Side-chain edits in a minibinder against a bacterial globin

The target was a bacterial globin, a member of a family of helical, heme-binding proteins. Its site combined aromatic and aliphatic side chains from several helices with a stretch of loop and helix rich in arginine and histidine. None of the binders was made or tested, so all structures and outcomes here are computed predictions.

Target sequence: MVDLTEEQVYARVGEEGFARLVRAFYAQVPGDDILGPMYPPADLDGAEIRLRDFLVGRFGGPPRYVEQRGHPRLRMRHMPFAIDQRARDRWMVLMENALDEARLPHDVTALMREFLDGVATFMINRT

Starting binder sequence: FLALDYEPPPDADITDELRHAASLGSPRLAEIMYKIYLKFARNDAERAAIERVYREFMEREAQ

Computed backbone of the complex, before any changes:
């Protein structure tokens, strides 16, 4: 059996799969006591688009994120925000809920969970 | 996360973030970040710089 590669994810789940995942994640954010305050309410729609476009480009889809925003520079872009272990852990709680709701294939879900967990850990900038 | 609407001041070297990932003591996390940064490289110079930093990390890990 050929293992799923990261470049094959977009072909497997399409724009709709990524949109379901990211929408399910951001539906939880306004009510979350840790993550909600980090987002200006006026930017929640933009936040959804940016995360979706980042994931689409990362996983074999069109490169909209880099065309519109350049290199992600993840830690630099989040420098003004305090991301500690508690924020990271809550982000993954909401993301696990979103993964369950999106009902993506099991192999895609496993690959994405590992990727998202790593990114969330990388983003910690307060100890 | 990625969704926050902040444009950082100009920064000279995206490889500093990759060096940070390498410093965390997790080869798997370093690989994840390397693939992200390589995927979004905008030109050959950025690709070469990213590859150089990752190669240095892998050589250090092999020792």
């Amino acid at each position: 059996m050929v293992d799923l590669t990261e470049e094959q994810v977009y072909a497997r789940v399409g724009e709709e799969g990524f949109a379901r995942l990211v929408r399910a994640f951001y539906a939880q954010v306004p009510g979350d006591d840790i993550l909600g305050p980090m987002y200006p309410p006026a930017d929640l729609d933009g936040a959804e688009i940016r995360l979706r476009d980042f994931l689409v480009g990362r996983f074999g889809g069109p490169p909209r994120y880099v065309e519109q925003r350049g290199h992600p520079r993840l830690r630099m872009r989040h420098m003004p925000f305090a991301i500690d272990q508690r924020a990271r852990d809550r982000w993954m709680v909401l993301m696990e809920n979103a993964l369950d709701e999106a009902r993506l294939p099991h192999d895609v879900t496993a690959l994405m969970r590992e990727f998202l967990d790593g990114v969330a850990t990388f983003m910690i900038n307060r100890t | 996360f990625l969704a926050l609407d902040y444009e950082p001041p100009p920064d000279a070297d995206i490889t500093d973030e990759l060096r940070h990932a390498a410093s965390l003591g997790s080869p798997r996390l370093a690989e994840i970040m390397y693939k992200i940064y390589l995927k979004f490289a905008r030109n050959d110079a950025e690709r070469a710089a990213i590859e150089r930093v990752y190669r240095e990390f892998m050589e250090r890990e092999a020792q």

The 63-residue binder met the site with a long N-terminal loop and its first two helices. Each variant carried one edit to the binder and was compared with the template, meaning the best design up to that point.

Following D11→L, predicted binding to the target was reduced. Binder D11 sat in the N-terminal loop without a lasting target contact, and the leucine variant could not be placed reliably on the globin. The contacts did not explain this result.

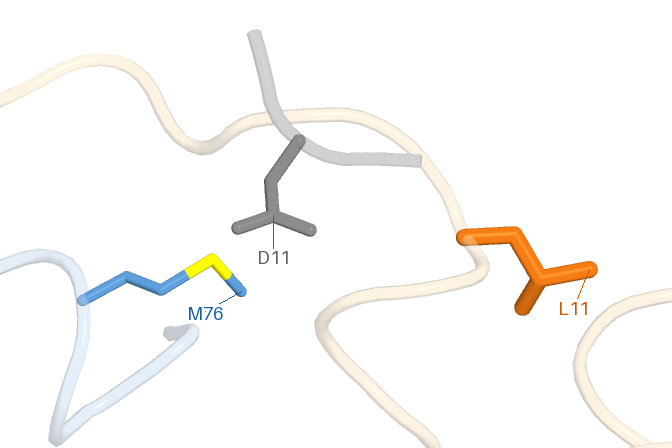
D11→L laid onto the template's pose near target M76, with the old side chain gray, the new one orange and the target residue blue. Only one of the repeated predictions is pictured each time, with dashes for its possible hydrogen bonds; only those that persist from model to model count as bonds in the text.

Once the binder acquired R28→F, the modelled complex was less stable. In helix 2, binder R28 had formed a salt bridge with target E114. Phenylalanine has no charge to offer that carboxylate, which may be why no convincing binding arrangement emerged.

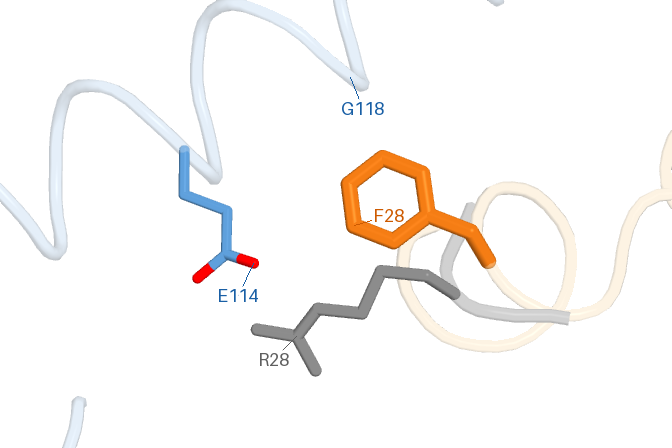
R28→F with target E114 and G118.

When D5→N was put into the binder, predicted affinity held, and the template was kept. Binder loop residue D5 had rested against target R50, close to the like charge of target D43. Asparagine made no persistent contact, while binder F1 gained one with target M123. Relief from repulsion may have offset the lost contact.

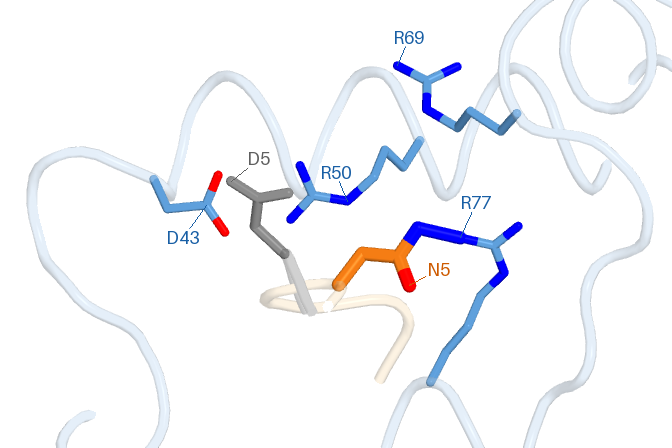
D5→N with target D43, R50, R69 and R77.

E17→Q was computed to be an affinity-reducing edit. From helix 1, binder E17 had lain against target R73, R75 and M76 and hydrogen-bonded to the target backbone at L74, R75 and M76. With glutamine, the binder's placement became uncertain. Glutamine is nearly the same size but neutral, suggesting that negative charge mattered among these arginines and backbone amides.

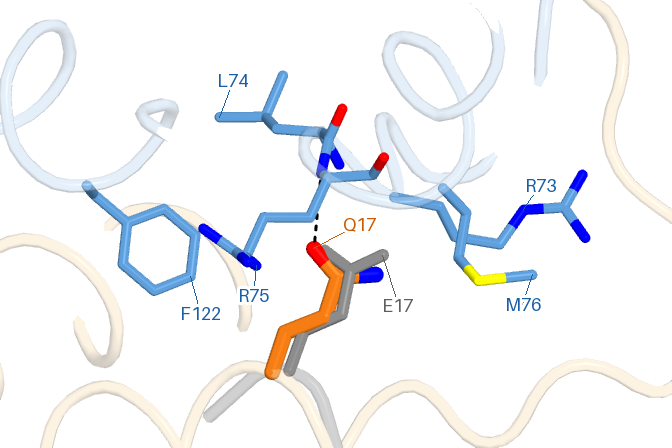
E17→Q with target R73, L74, R75, M76 and F122.

After A41→L, modelled binding was weaker. Binder A41, in the loop after helix 2, had only grazed target H71, and the variant gave no dependable complex. Leucine may have been too bulky there, though so slight a contact offered little evidence.

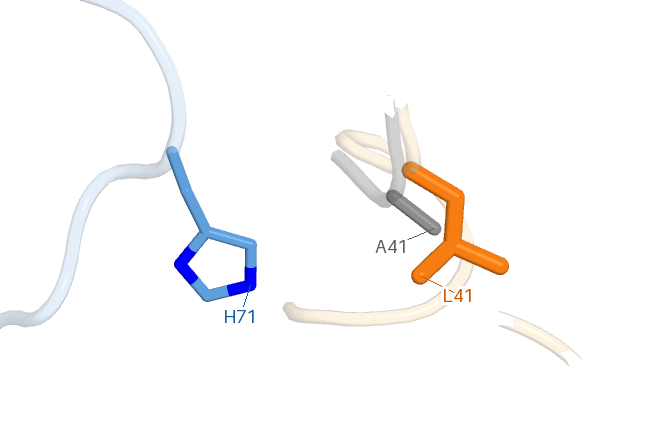
A41→L beside target H71.

With F1→K in the binder, the complex was predicted to be less stable. The binder's N-terminal F1 had nestled among target I83, R88, W91 and A120, its backbone hydrogen-bonded to target Y39 and H78. The lysine variant had no well-defined position on the target. A charged amine probably suited this largely nonpolar pocket poorly, especially beside an arginine.

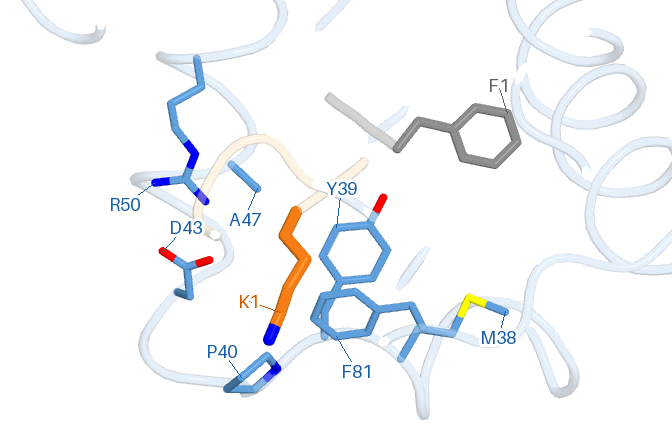
F1→K laid onto the template's pose, with target M38, Y39, D43, R50 and F81 among the residues drawn.

Putting M33→R into the binder lowered its computed affinity. Binder M33, in helix 2, had pressed against target V119 and F122, whereas the arginine variant could not be positioned with confidence. The likely cost was bringing a long, charged side chain onto a hydrophobic surface.

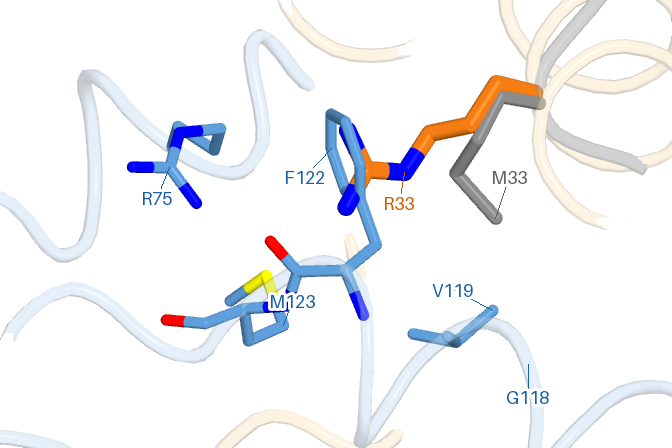
M33→R laid onto the template's pose, with target R75, G118, V119, F122 and M123.

In the modelled complex, R28→E was an affinity-reducing edit. It replaced the binder's salt-bridge partner for target E114 with a like charge, and no reliable arrangement was found. Taken with the phenylalanine variant, this pointed to a need for positive charge at binder position 28.

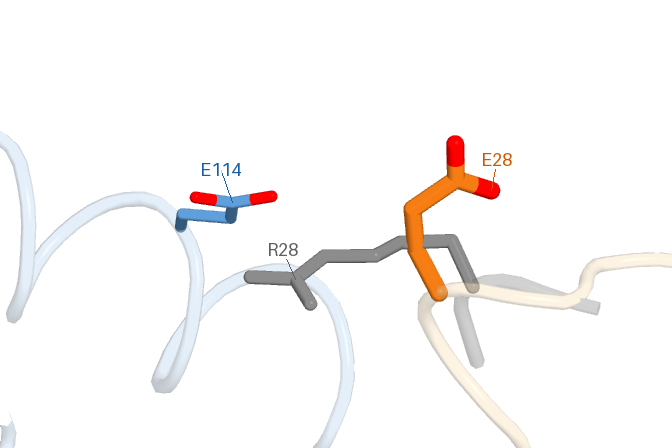
R28→E beside target E114.

Following E17→M, binding was predicted to weaken. Methionine cannot reproduce the hydrogen bonds from binder E17 to the backbone of target L74 through M76, and the variant's binding mode was unresolved. As with glutamine, a neutral side chain of similar length seemed insufficient.

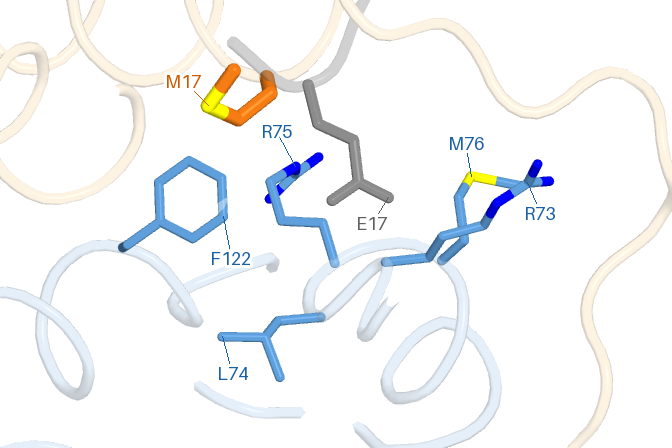
E17→M with target R73, L74, R75, M76 and F122.

When the binder acquired E17→D, the predicted complex became far more stable, and this variant became the template. Aspartate kept the hydrogen bonds to the backbone of target L74 and R75 and the packing against R73 and R75, but left target M76 and touched F122. Elsewhere, binder R28 gained a salt bridge to target D117, binder I32 reached target G118, and binder Y37 reached target P72. Binder F1 lost its hydrogen bond to target H78, and some contacts with target H71 also went. The same charge on a shorter side chain plausibly let the helices seat better.

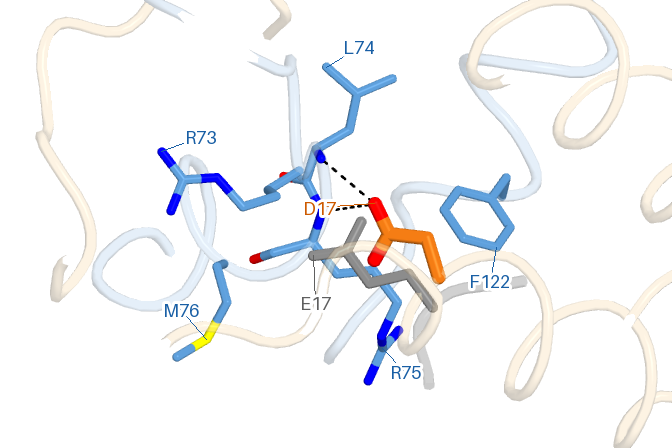
E17→D with target R73, L74, R75, M76 and F122.

When F40→L was put into this template, predicted affinity fell sharply. At the end of helix 2, binder F40 had filled a pocket lined by target F54, G57, R58, V66 and P72. No trustworthy complex was obtained with leucine. It is hydrophobic too, so the size and flat face of the ring probably mattered.

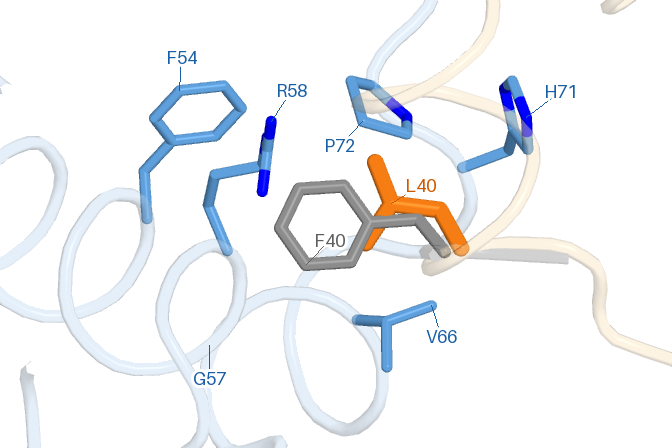
F40→L laid onto the template's pose, with target F54, G57, R58, V66, H71 and P72.

M33→W was predicted to be a strongly affinity-reducing edit. Binder M33 lay against target F122 in the template, and tryptophan left the binder without a clear placement. Together with the arginine result, this suggested a spot suited to a slim, nonpolar side chain.

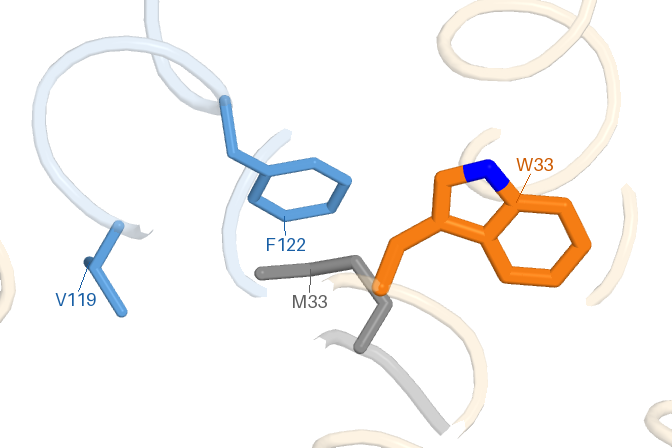
M33→W with target V119 and F122.

Following I14→T, predicted binding was enhanced, and the edit joined E17→D in the template. In the loop just before helix 1, both side chains touched target H71. Binder A12 gained contact with target R73 as binder D17 lost it. A more polar residue may have suited the histidine's surroundings, although the contacts offered no clear explanation.

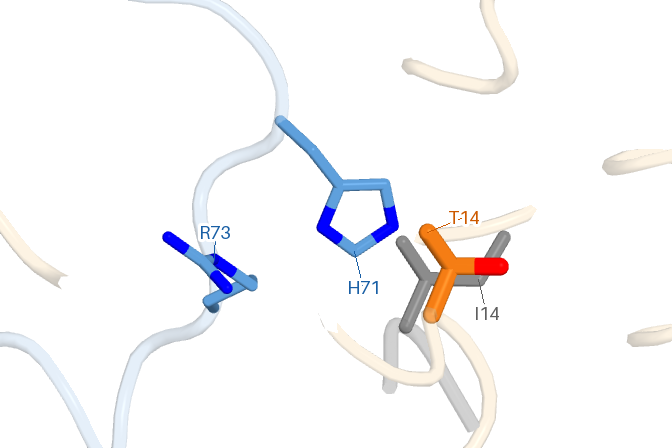
I14→T with target H71 and R73.

With Y37→Q added, the modelled complex was more stable, and this edit was also carried forward. In helix 2, binder Y37 had leaned on target H71 and P72 and hydrogen-bonded to the backbone of target L74. Glutamine kept only the H71 contact. However, binder D17 now lay against target R73 and L74 in place of R75, and binder L29 reached target T121. Removing the ring may have let its neighbors fit better, outweighing the contacts given up.

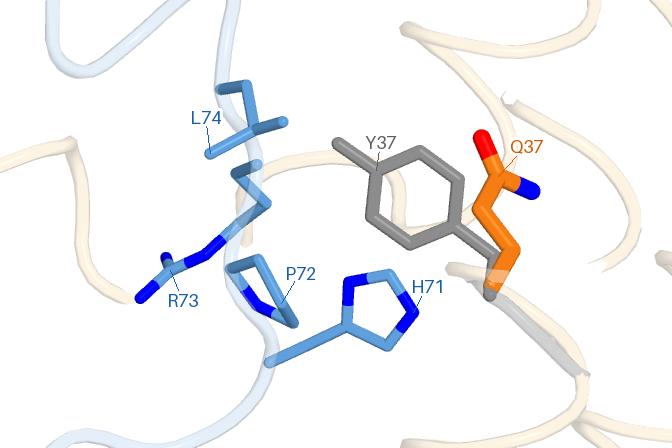
Y37→Q with target H71, P72, R73 and L74.

When F1→M was introduced, computed affinity held, and the template retained F1. Methionine preserved the backbone hydrogen bond to target Y39 and the packing with target I83, W91 and M123, but not R88 or A120. Salt bridges appeared between binder D5 and target R50, and between binder E7 and target R69. Set beside lysine, methionine suggested that this pocket needed hydrophobic bulk more than a ring.

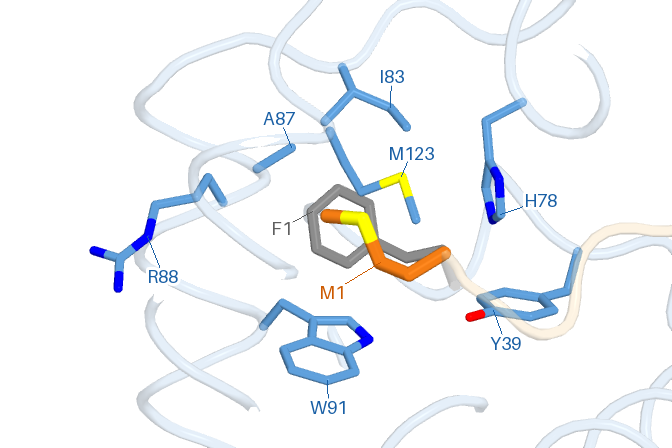
F1→M with target Y39, I83, R88, W91 and M123 among the residues drawn.

Y6→S was an affinity-neutral edit in the predictions and was not kept. Binder loop residue Y6 had lain against target R77 and P80, with a backbone-to-backbone hydrogen bond to R77. Serine still touched P80 and hydrogen-bonded to the R77 backbone, while binder D5 gained a salt bridge to target R50. The aromatic ring appeared dispensable.

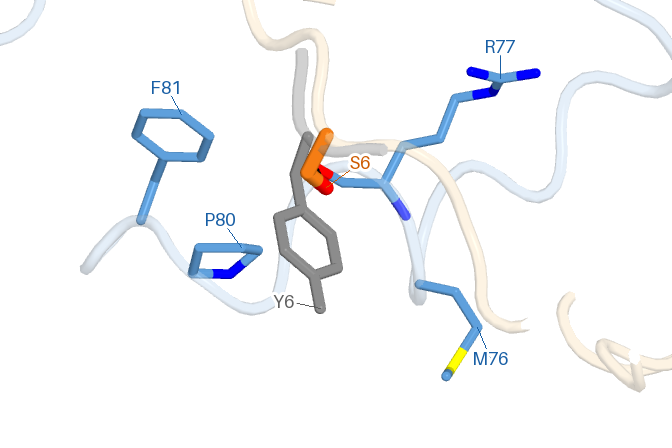
Y6→S with target M76, R77, P80 and F81.

After T14→H, predicted binding was essentially unaltered, so T14 stayed in the template. Histidine touched target H71 as threonine had. Binder E46 gained a hydrogen bond to that target residue, while binder Q37 lost contact with it. Since histidine matched threonine despite being larger, polarity seemed a likelier advantage over isoleucine than small size.

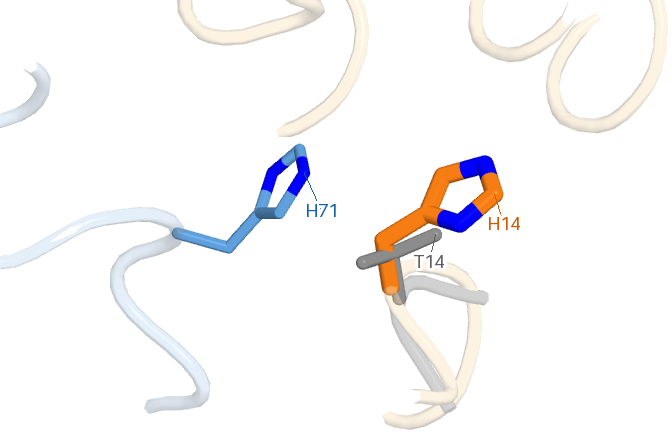
T14→H beside target H71.

Once the binder acquired I32→W, the computed complex was far less stable. Binder I32, in helix 2, had sat against target F115 and G118. Tryptophan kept F115 and reached target F54, R58 and L74, and binder H20 gained a hydrogen bond to the backbone of target F122. Yet the salt bridges from binder R28 to target D117 and from binder K35 to target E6 disappeared, as did the contact of binder L29 with target T121. The large ring probably made its new contacts by displacing the helix.

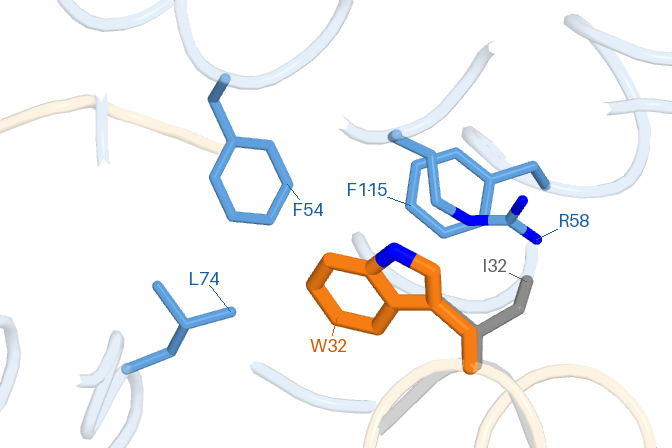
I32→W with target F54, R58, L74 and F115, the template laid onto the variant's pose.

When F40→E was put into the binder, predicted affinity dropped steeply. Glutamate still touched target V66 and P72 and made a backbone hydrogen bond to target H71, but lost the ring's contacts with target F54, G57, R58 and Y65. Among other shifts, binder M33 reached target L74, and binder K35 lost its salt bridge to target E6. As with leucine, the pocket was probably underfilled, here with the added cost of burying a charge.

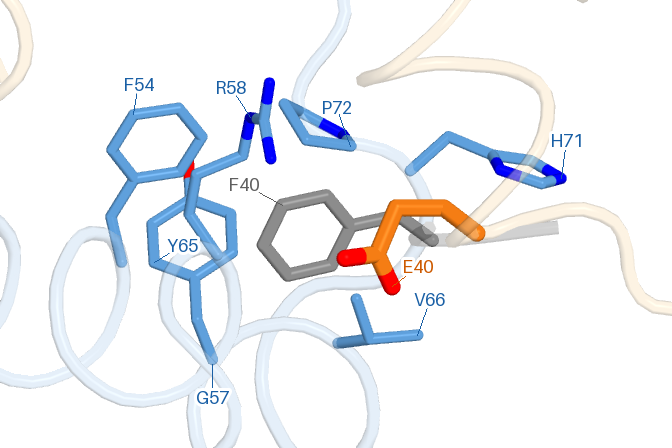
F40→E with target F54, G57, R58, Y65, V66, H71 and P72.

The best design overall carried I14→T + E17→D + Y37→Q. It was predicted to bind far better than the starting binder, and its interface was modelled with confidence.

Final binder sequence: FLALDYEPPPDADTTDDLRHAASLGSPRLAEIMYKIQLKFARNDAERAAIERVYREFMEREAQ

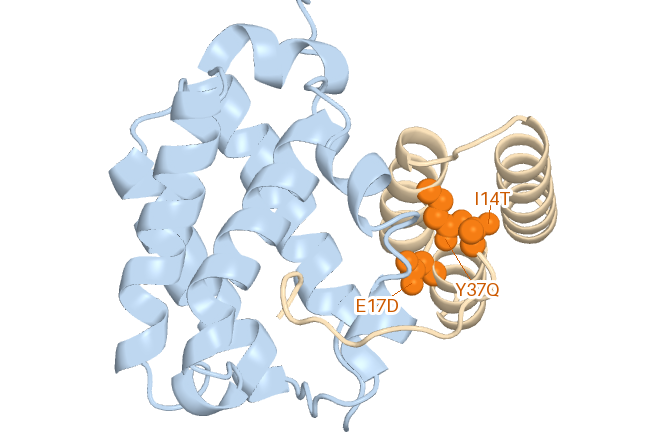
The whole final complex, with the target pale blue, the binder pale orange and the side chains that differ from the start as orange spheres.

Against this globin, the predictions favored well-fitted hydrophobic anchors. These were phenylalanine or methionine at binder position 1 beside target W91, isoleucine at 32 against target F115, methionine at 33 against target V119 and F122, and phenylalanine at 40 among target F54, V66 and P72. Binder L2, L4, L29 and I36 also contributed packing, but were never varied.

They also favored precisely placed charges: aspartate at binder position 17, facing the backbone of target L74 and R75, and arginine at 28, paired with target E114 and D117. Beside target H71, they preferred a polar threonine or histidine at binder position 14 and glutamine over tyrosine at 37. Binder positions 5 and 6 tolerated asparagine and serine, respectively.

The binder edits to avoid, by these predictions, were a charge at 1, 33 or 40, loss of the charge at 17 or 28, loss of the ring at 40, tryptophan at 32 or 33, and leucine at 11 or 41.